Mutating a minibinder against a Mesorhizobium Hpt domain-containing protein

The target is an Hpt domain-containing protein from an unclassified Mesorhizobium.

Target sequence: MTDEDFSQVSMLSLFQAELETQSRALTSGLLALERDPIAADALEACMRAAHSLKGAARIIDLMPAVKVANAMEDCLVAAQRGHLRVRREHIDALLQGSDLLKLIASGSSSESANSEVETFLAKFEGLSLPRQSPVPKILQLISQLQIMPRSNWRRPLQRTSSLGRCRKPTAASALIEWFG

Starting binder sequence: SEAERQIRRLERAVQRAKRRVTENAREVLADYPYDDHYQFAQRVLRAADEEFREEAREIREAA

This is the structural model for those sequences.
Amino acid sequence: MTDEDFSQVSMLSLFQAELETQSRALTSGLLALERDPIAADALEACMRAAHSLKGAARIIDLMPAVKVANAMEDCLVAAQRGHLRVRREHIDALLQGSDLLKLIASGSSSESANSEVETFLAKFEGLSLPRQSPVPKILQLISQLQIMPRSNWRRPLQRTSSLGRCRKPTAASALIEWFG
Amino acid sequence: SEAERQIRRLERAVQRAKRRVTENAREVLADYPYDDHYQFAQRVLRAADEEFREEAREIREAA
Repeated sequence: MTDEDFSQVSMLSLFQAELETQSRALTSGLLALERDPIAADALEACMRAAHSLKGAARIIDLMPAVKVANAMEDCLVAAQRGHLRVRREHIDALLQGSDLLKLIASGSSSESANSEVETFLAKFEGLSLPRQSPVPKILQLISQLQIMPRSNWRRPLQRTSSLGRCRKPTAASALIEWFG
Repeated sequence: SEAERQIRRLERAVQRAKRRVTENAREVLADYPYDDHYQFAQRVLRAADEEFREEAREIREAA
């Protein structure tokens, strides 16, 4: 409890509470996507849940959880941008990620949890990578010409700046367009 | 006293943990200023203070 593990139990408990809330939102959205793969609201809700978990995990330095939530968020962002189509195997992998986060939050052995995280990340990256040419060539060329900015600005929050701010922002991006 | 030394060691550990949480929260909020992140960080910082207070009280009562 002293200098090595101060507040670790309290931080994990707070993360578990956040995870309970966000995993319900994620599961609900994934089930909706399974029934209606073009449900933009469900996709946005899933992305926001993953983003919230990544931030909470980062704040308490729970790095295995950061890695898992980041991979889940990247998948959902790619789906929002049209770079992949959400299929059953993606939904199953995202649900497995949610379960892995619960395992990490329970304080399981760090060696066992690290091994499962690395296995998950390797499988999940394979699912998210383009296989032959899942992104049409024209979209790939557009991104290389910077007609559709993509570099380190991965979150969809930034896409409204070119259209003027008076338009009704979609989703939670109404908050802020800050650049830190 | 030994109790006072223990409390000072605990206080330094708490402050180190709180600085780390604060630094991490600033990075997260600089990337995306999401109010839920700010609120979560505040809950963590409050829990650290409460834990210090309770542990310090127990150390004093045991002395």

Every structure and every change in binding described here is a prediction, not a measurement.

1. The mutant carrying V14T and A48P is predicted to bind less well than the starting design, which remains the baseline. Binder Val14 rests against target Phe6, whereas the more polar threonine only grazes that ring. The new proline contacts target Ser7, but it lies within the binder's second helix, where it cannot donate a backbone hydrogen bond. Either poorer packing or a strained helix could account for the result.

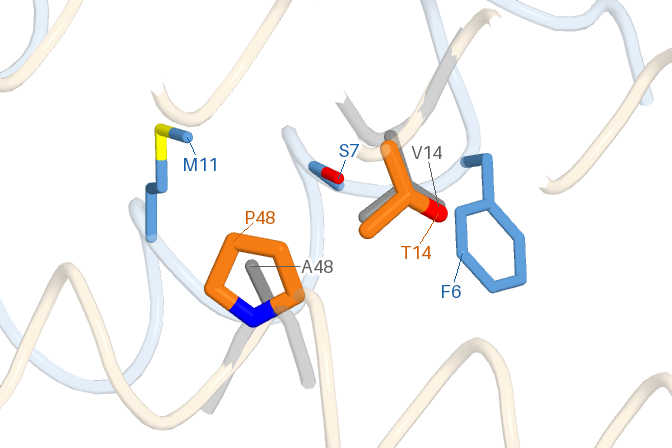
V14T and A48P are shown with the old binder laid onto the new pose, old side chains in gray, new ones in orange, and target Phe6, Ser7 and Met11 in blue. The close-ups each come from a single predicted structure, whose polar contacts are dashed; the text follows the consensus of the predictions, so the two can differ.

2. Combining N24T with D36H is strongly disfavored by the calculation. In the binder's first helix, Asn24 hydrogen-bonds to target Asp61 and to the backbone of target Arg58 and Ile59. Threonine keeps only the Ile59 bond. In the second helix, His36 gains a hydrogen bond to target Glu18, while Val44 loses contact with target Ile60. A plausible reading is that a short hydroxyl group cannot replace an amide with several partners, although His36 may share the blame.

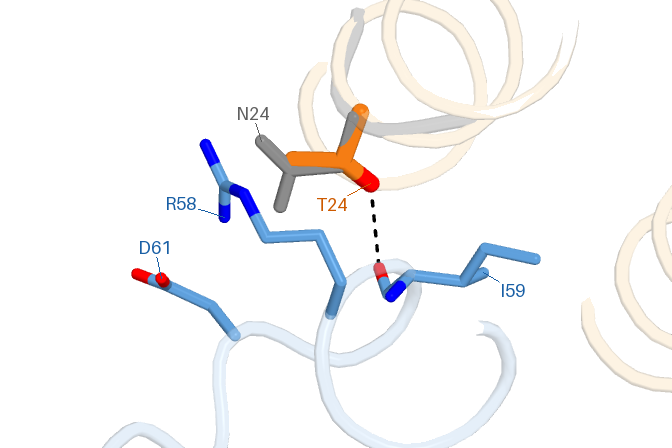
N24T is shown with target Arg58, Ile59 and Asp61.

3. The pair L10Q and A30Q is predicted to be harmless, but without a gain the baseline stays. Binder Leu10 lies against target Phe6, and glutamine gives up that contact. Position 30, also in the first helix, has no lasting target contact with either side chain. The leucine's share of the packing around Phe6 therefore seems dispensable.

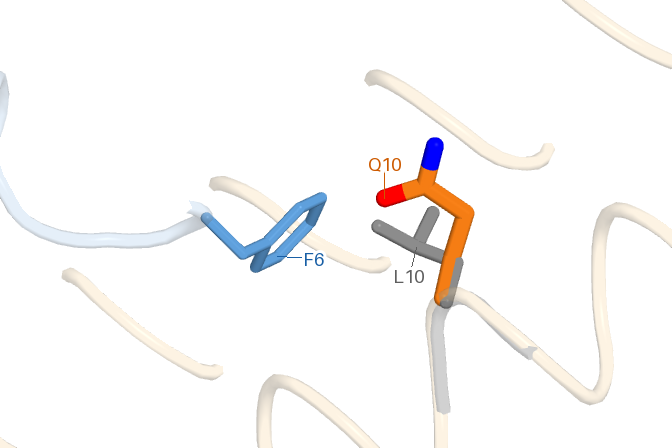
L10Q is shown with target Phe6.

4. Y32H together with E55T leaves predicted binding about the same. In the loop between the binder's helices, histidine preserves the contact that Tyr32 makes with target His51 and adds one with target Arg150, suggesting that one flat ring can stand in for another. Binder position 55, in the second helix, hardly reaches the target before or after mutation.

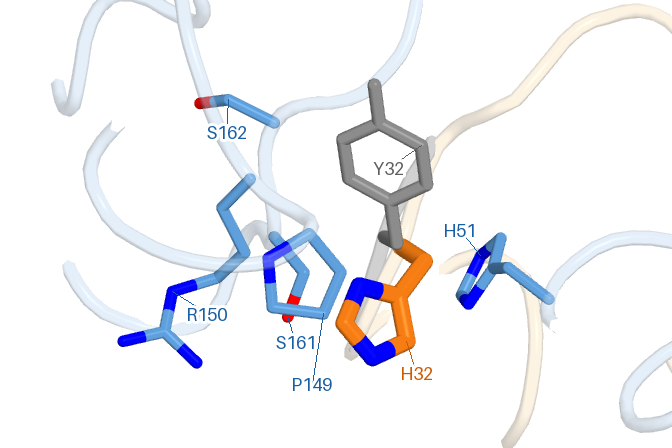
Y32H is shown with target His51, Pro149 and Arg150.

5. The mutations D36T and R43Y are predicted to impair binding. In the binder's second helix, Arg43 lies along target Leu14 and forms a salt bridge with target Glu18. Tyrosine has no charge to offer the glutamate and only brushes the leucine. Binder Thr36 gains a hydrogen bond to target Ser52, so losing the arginine is the likelier cause, though the two effects are not separated.

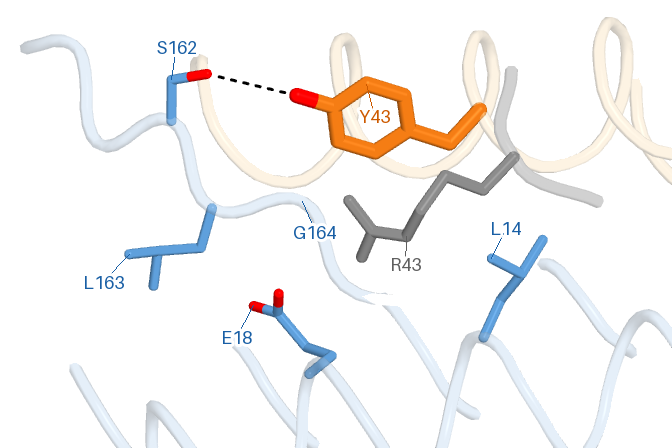
R43Y is shown with target residues including Leu14 and Glu18.

6. On its own, V44A is predicted to be harmless. Val44, in the binder's second helix, touches target Met11, Leu14 and Ile60, and the smaller alanine reaches only Met11. Filling this hydrophobic space completely is apparently unnecessary. The baseline keeps its valine.

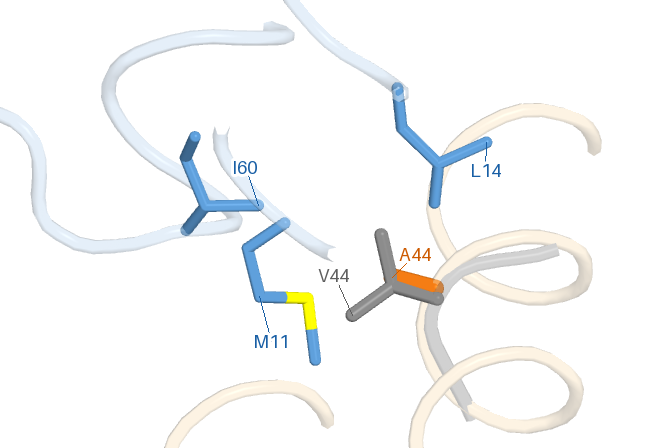
V44A is shown with target Met11, Leu14 and Ile60.

7. The mutant with E27Q and F40Y is disfavored by the calculation. Glutamine removes the salt bridge from binder Glu27 to target Arg58, which pairs with binder Asp31 instead. Tyrosine occupies the same patch as binder Phe40, formed by target Leu14, Phe15, Ala56, Ile59 and Ile60. Nearby, binder His37 rearranges its contacts and binder Arg43 loses its salt bridge to target Glu18. The added hydroxyl may suit this nonpolar patch poorly, but a contribution from E27Q cannot be excluded.

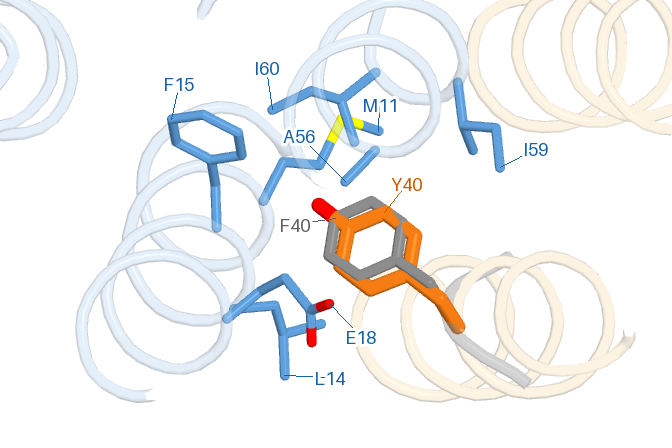
F40Y is shown with target Leu14, Phe15, Glu18, Ala56, Ile59 and Ile60.

8. The single mutation F40L is predicted to be very harmful. Leucine still reaches target Leu14 and Ala56 from the second helix, but not Phe15, Ile59 or Ile60. The binder shifts, and its Ala41 and Val44 come away from target Ile59 and Ile60, respectively. Hydrophobic character alone seems insufficient here: the broad phenyl ring probably spans the patch and helps seat the neighboring residues.

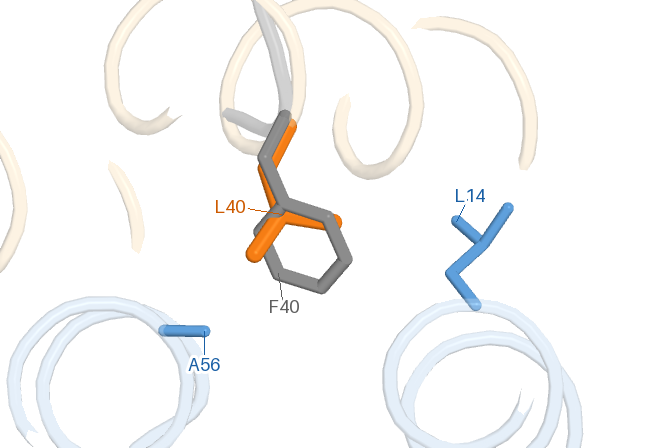
F40L is shown with target Leu14 and Ala56.

9. Pairing E27R with Y32F is neither favored nor disfavored by the calculation. Reversing the charge at binder position 27, in the first helix, abolishes the salt bridge to target Arg58. In the loop, Phe32 stays against target His51 and also meets target Trp153. Unless the two effects cancel, neither the salt bridge nor the tyrosine hydroxyl matters much, which points toward F40Y as the liability in mutant 7.

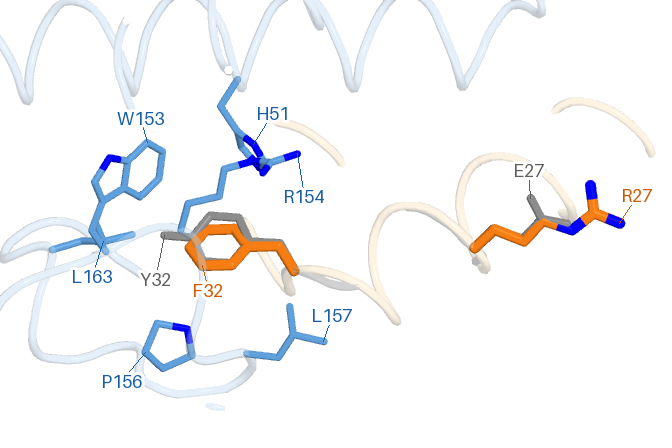
E27R and Y32F are shown with target residues including His51, Trp153 and Arg154.

10. A13N is predicted to be harmless. Ala13, in the binder's first helix, contacts target Asp3, whereas asparagine merely skims target Phe6. Farther along the helix, binder Thr22 and Ala25 pick up contacts with target Trp178. These bring no net predicted benefit, so added contacts alone are not evidence of a better design.

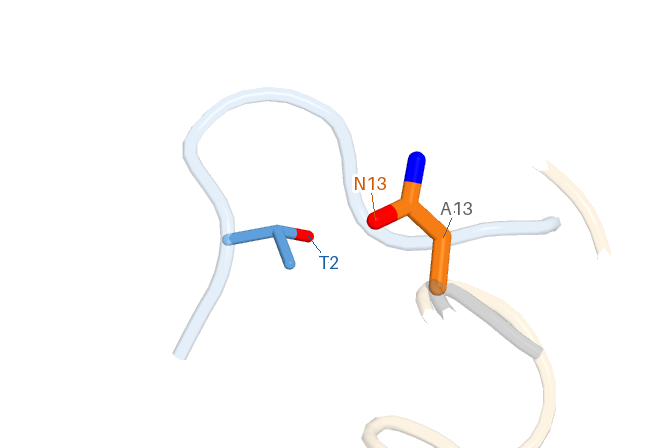
A13N is shown with target Thr2.

11. With A13H and P33V, predicted binding is essentially unchanged. Histidine gives up the contact with target Asp3, and binder Leu10 leaves target Phe6. In the loop, Val33 reaches target Ala171, where proline has no stable partner. Binder Asp36 gains hydrogen bonds to target Gln22 and Ser52 but approaches the like charge of target Glu18. These changes may be minor or may offset one another, and the starting design is still the baseline.

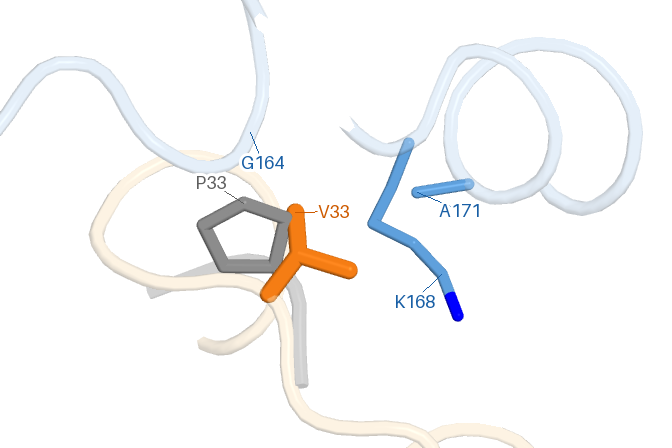
P33V is shown with target Gly164, Lys168 and Ala171.

12. Introducing V44F and A47N into the second helix is predicted to be harmful. Binder Phe44 keeps target Met11 and Leu14 but trades Ile60 for Ser10, and binder Ala41 loses target Ile59. Binder position 47 makes only glancing contact in either form. Because alanine at position 44 also gives up Ile60 without penalty, crowding by the large ring is a better guess than that lost contact, although Asn47 may contribute.

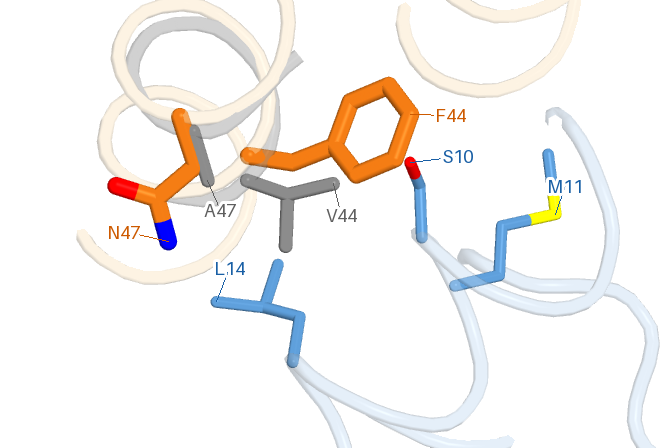
V44F and A47N are shown with target Ser10, Met11 and Leu14.

13. N24L combined with V44I is predicted to impair binding severely. The binder cannot be placed reliably on the target, so there are no new contacts to interpret. Leucine is close to asparagine in size, but its side chain cannot make the hydrogen bonds that link binder Asn24 to target Arg58, Ile59 and Asp61. Together with mutant 2, this suggests that the amide matters, though neither mutant changes it alone.

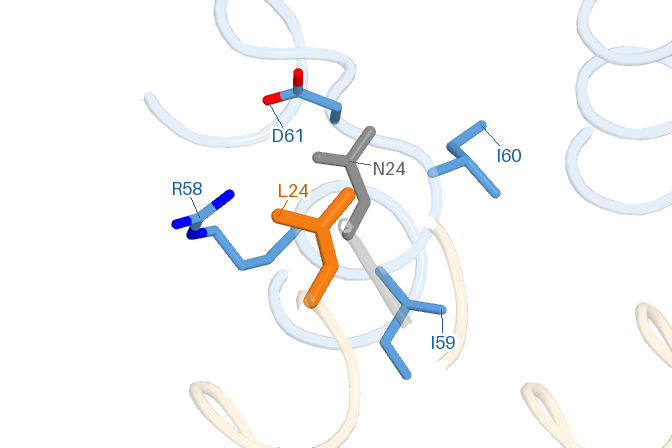
N24L is shown with target Arg58, Ile59, Ile60 and Asp61.

14. The combination of A17T and E51D is predicted to improve binding, and this mutant becomes the baseline. In the binder's second helix, Asp51 does what glutamate does with a shorter side chain, lying against target Phe6 and hydrogen-bonding to target Ser7 and Ser10. In the first helix, Thr17 touches Phe6 more lightly than alanine does. The contacts do not explain the gain. Aspartate may lose less freedom on binding, but neither mutation can be credited separately.

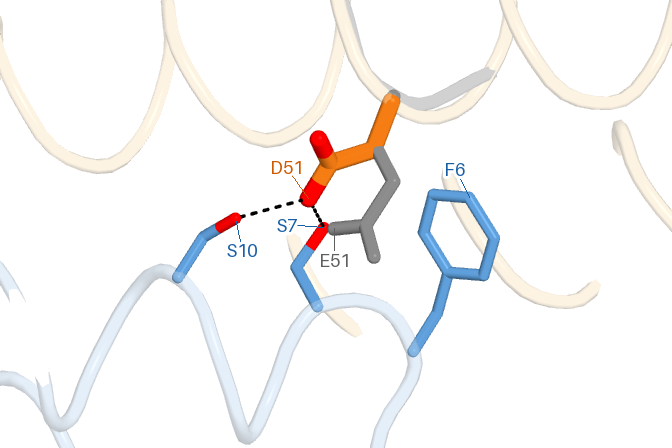
E51D is shown with target Phe6, Ser7 and Ser10.

15. Added to this baseline, H37N is predicted to be helpful and is kept. His37, near the start of the binder's second helix, contacts target His51, Ser52 and Gly55 and hydrogen-bonds to the His51 backbone. Asparagine stays against Gly55 and bonds to the Ser52 backbone instead. As the pose shifts, binder Tyr34 loses its hydrogen bond to target Ser52, while binder Asp36 gains bonds to target Gln22 and Ser52. The smaller amide may let this end of the helix settle into a better polar fit.

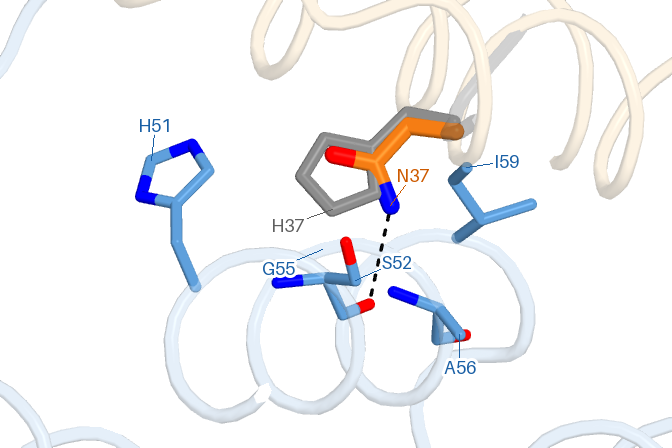
H37N is shown with target His51, Ser52, Gly55, Ala56 and Ile59.

The best design carries A17T, H37N and E51D. It is predicted to bind far better than the starting design, and its interface is modelled with confidence.

Final binder sequence: SEAERQIRRLERAVQRTKRRVTENAREVLADYPYDDNYQFAQRVLRAADEDFREEAREIREAA

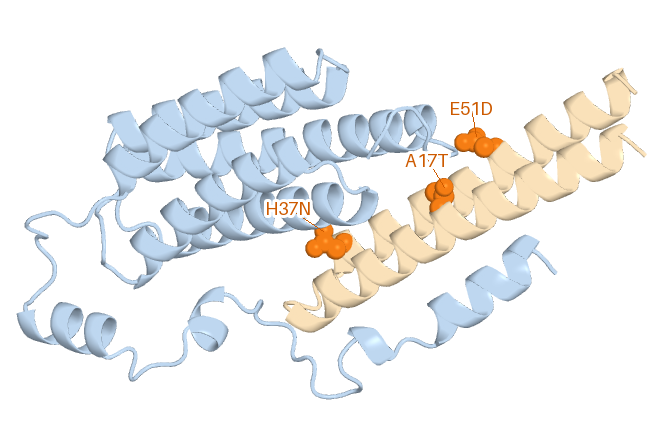
The whole final complex is shown with the target in pale blue, the binder in pale orange, and the side chains from A17T, H37N and E51D as orange spheres.

Against this target, the predictions favor a hydrophobic anchor flanked by compact hydrogen-bonding side chains. The clearest evidence is for binder Phe40, which spans target Leu14, Phe15, Ala56, Ile59 and Ile60, and binder Asn37, which bonds to the backbone of target Ser52. Paired mutations also support keeping binder Asn24 against target Arg58, Ile59 and Asp61, and binder Arg43 opposite target Glu18. Near target Phe6, Ser7 and Ser10, binder Thr17 and Asp51 are favored as a pair.

The calculation tolerates the mutants that place glutamine at binder positions 10 and 30, asparagine or histidine at 13, another ring at 32, or alanine at 44. It argues most directly against shrinking Phe40 to leucine. With less certainty, it also disfavors a hydroxyl on that ring, loss of the amide at 24 or the positive charge at 43, a bulky ring at 44, and proline within the second helix.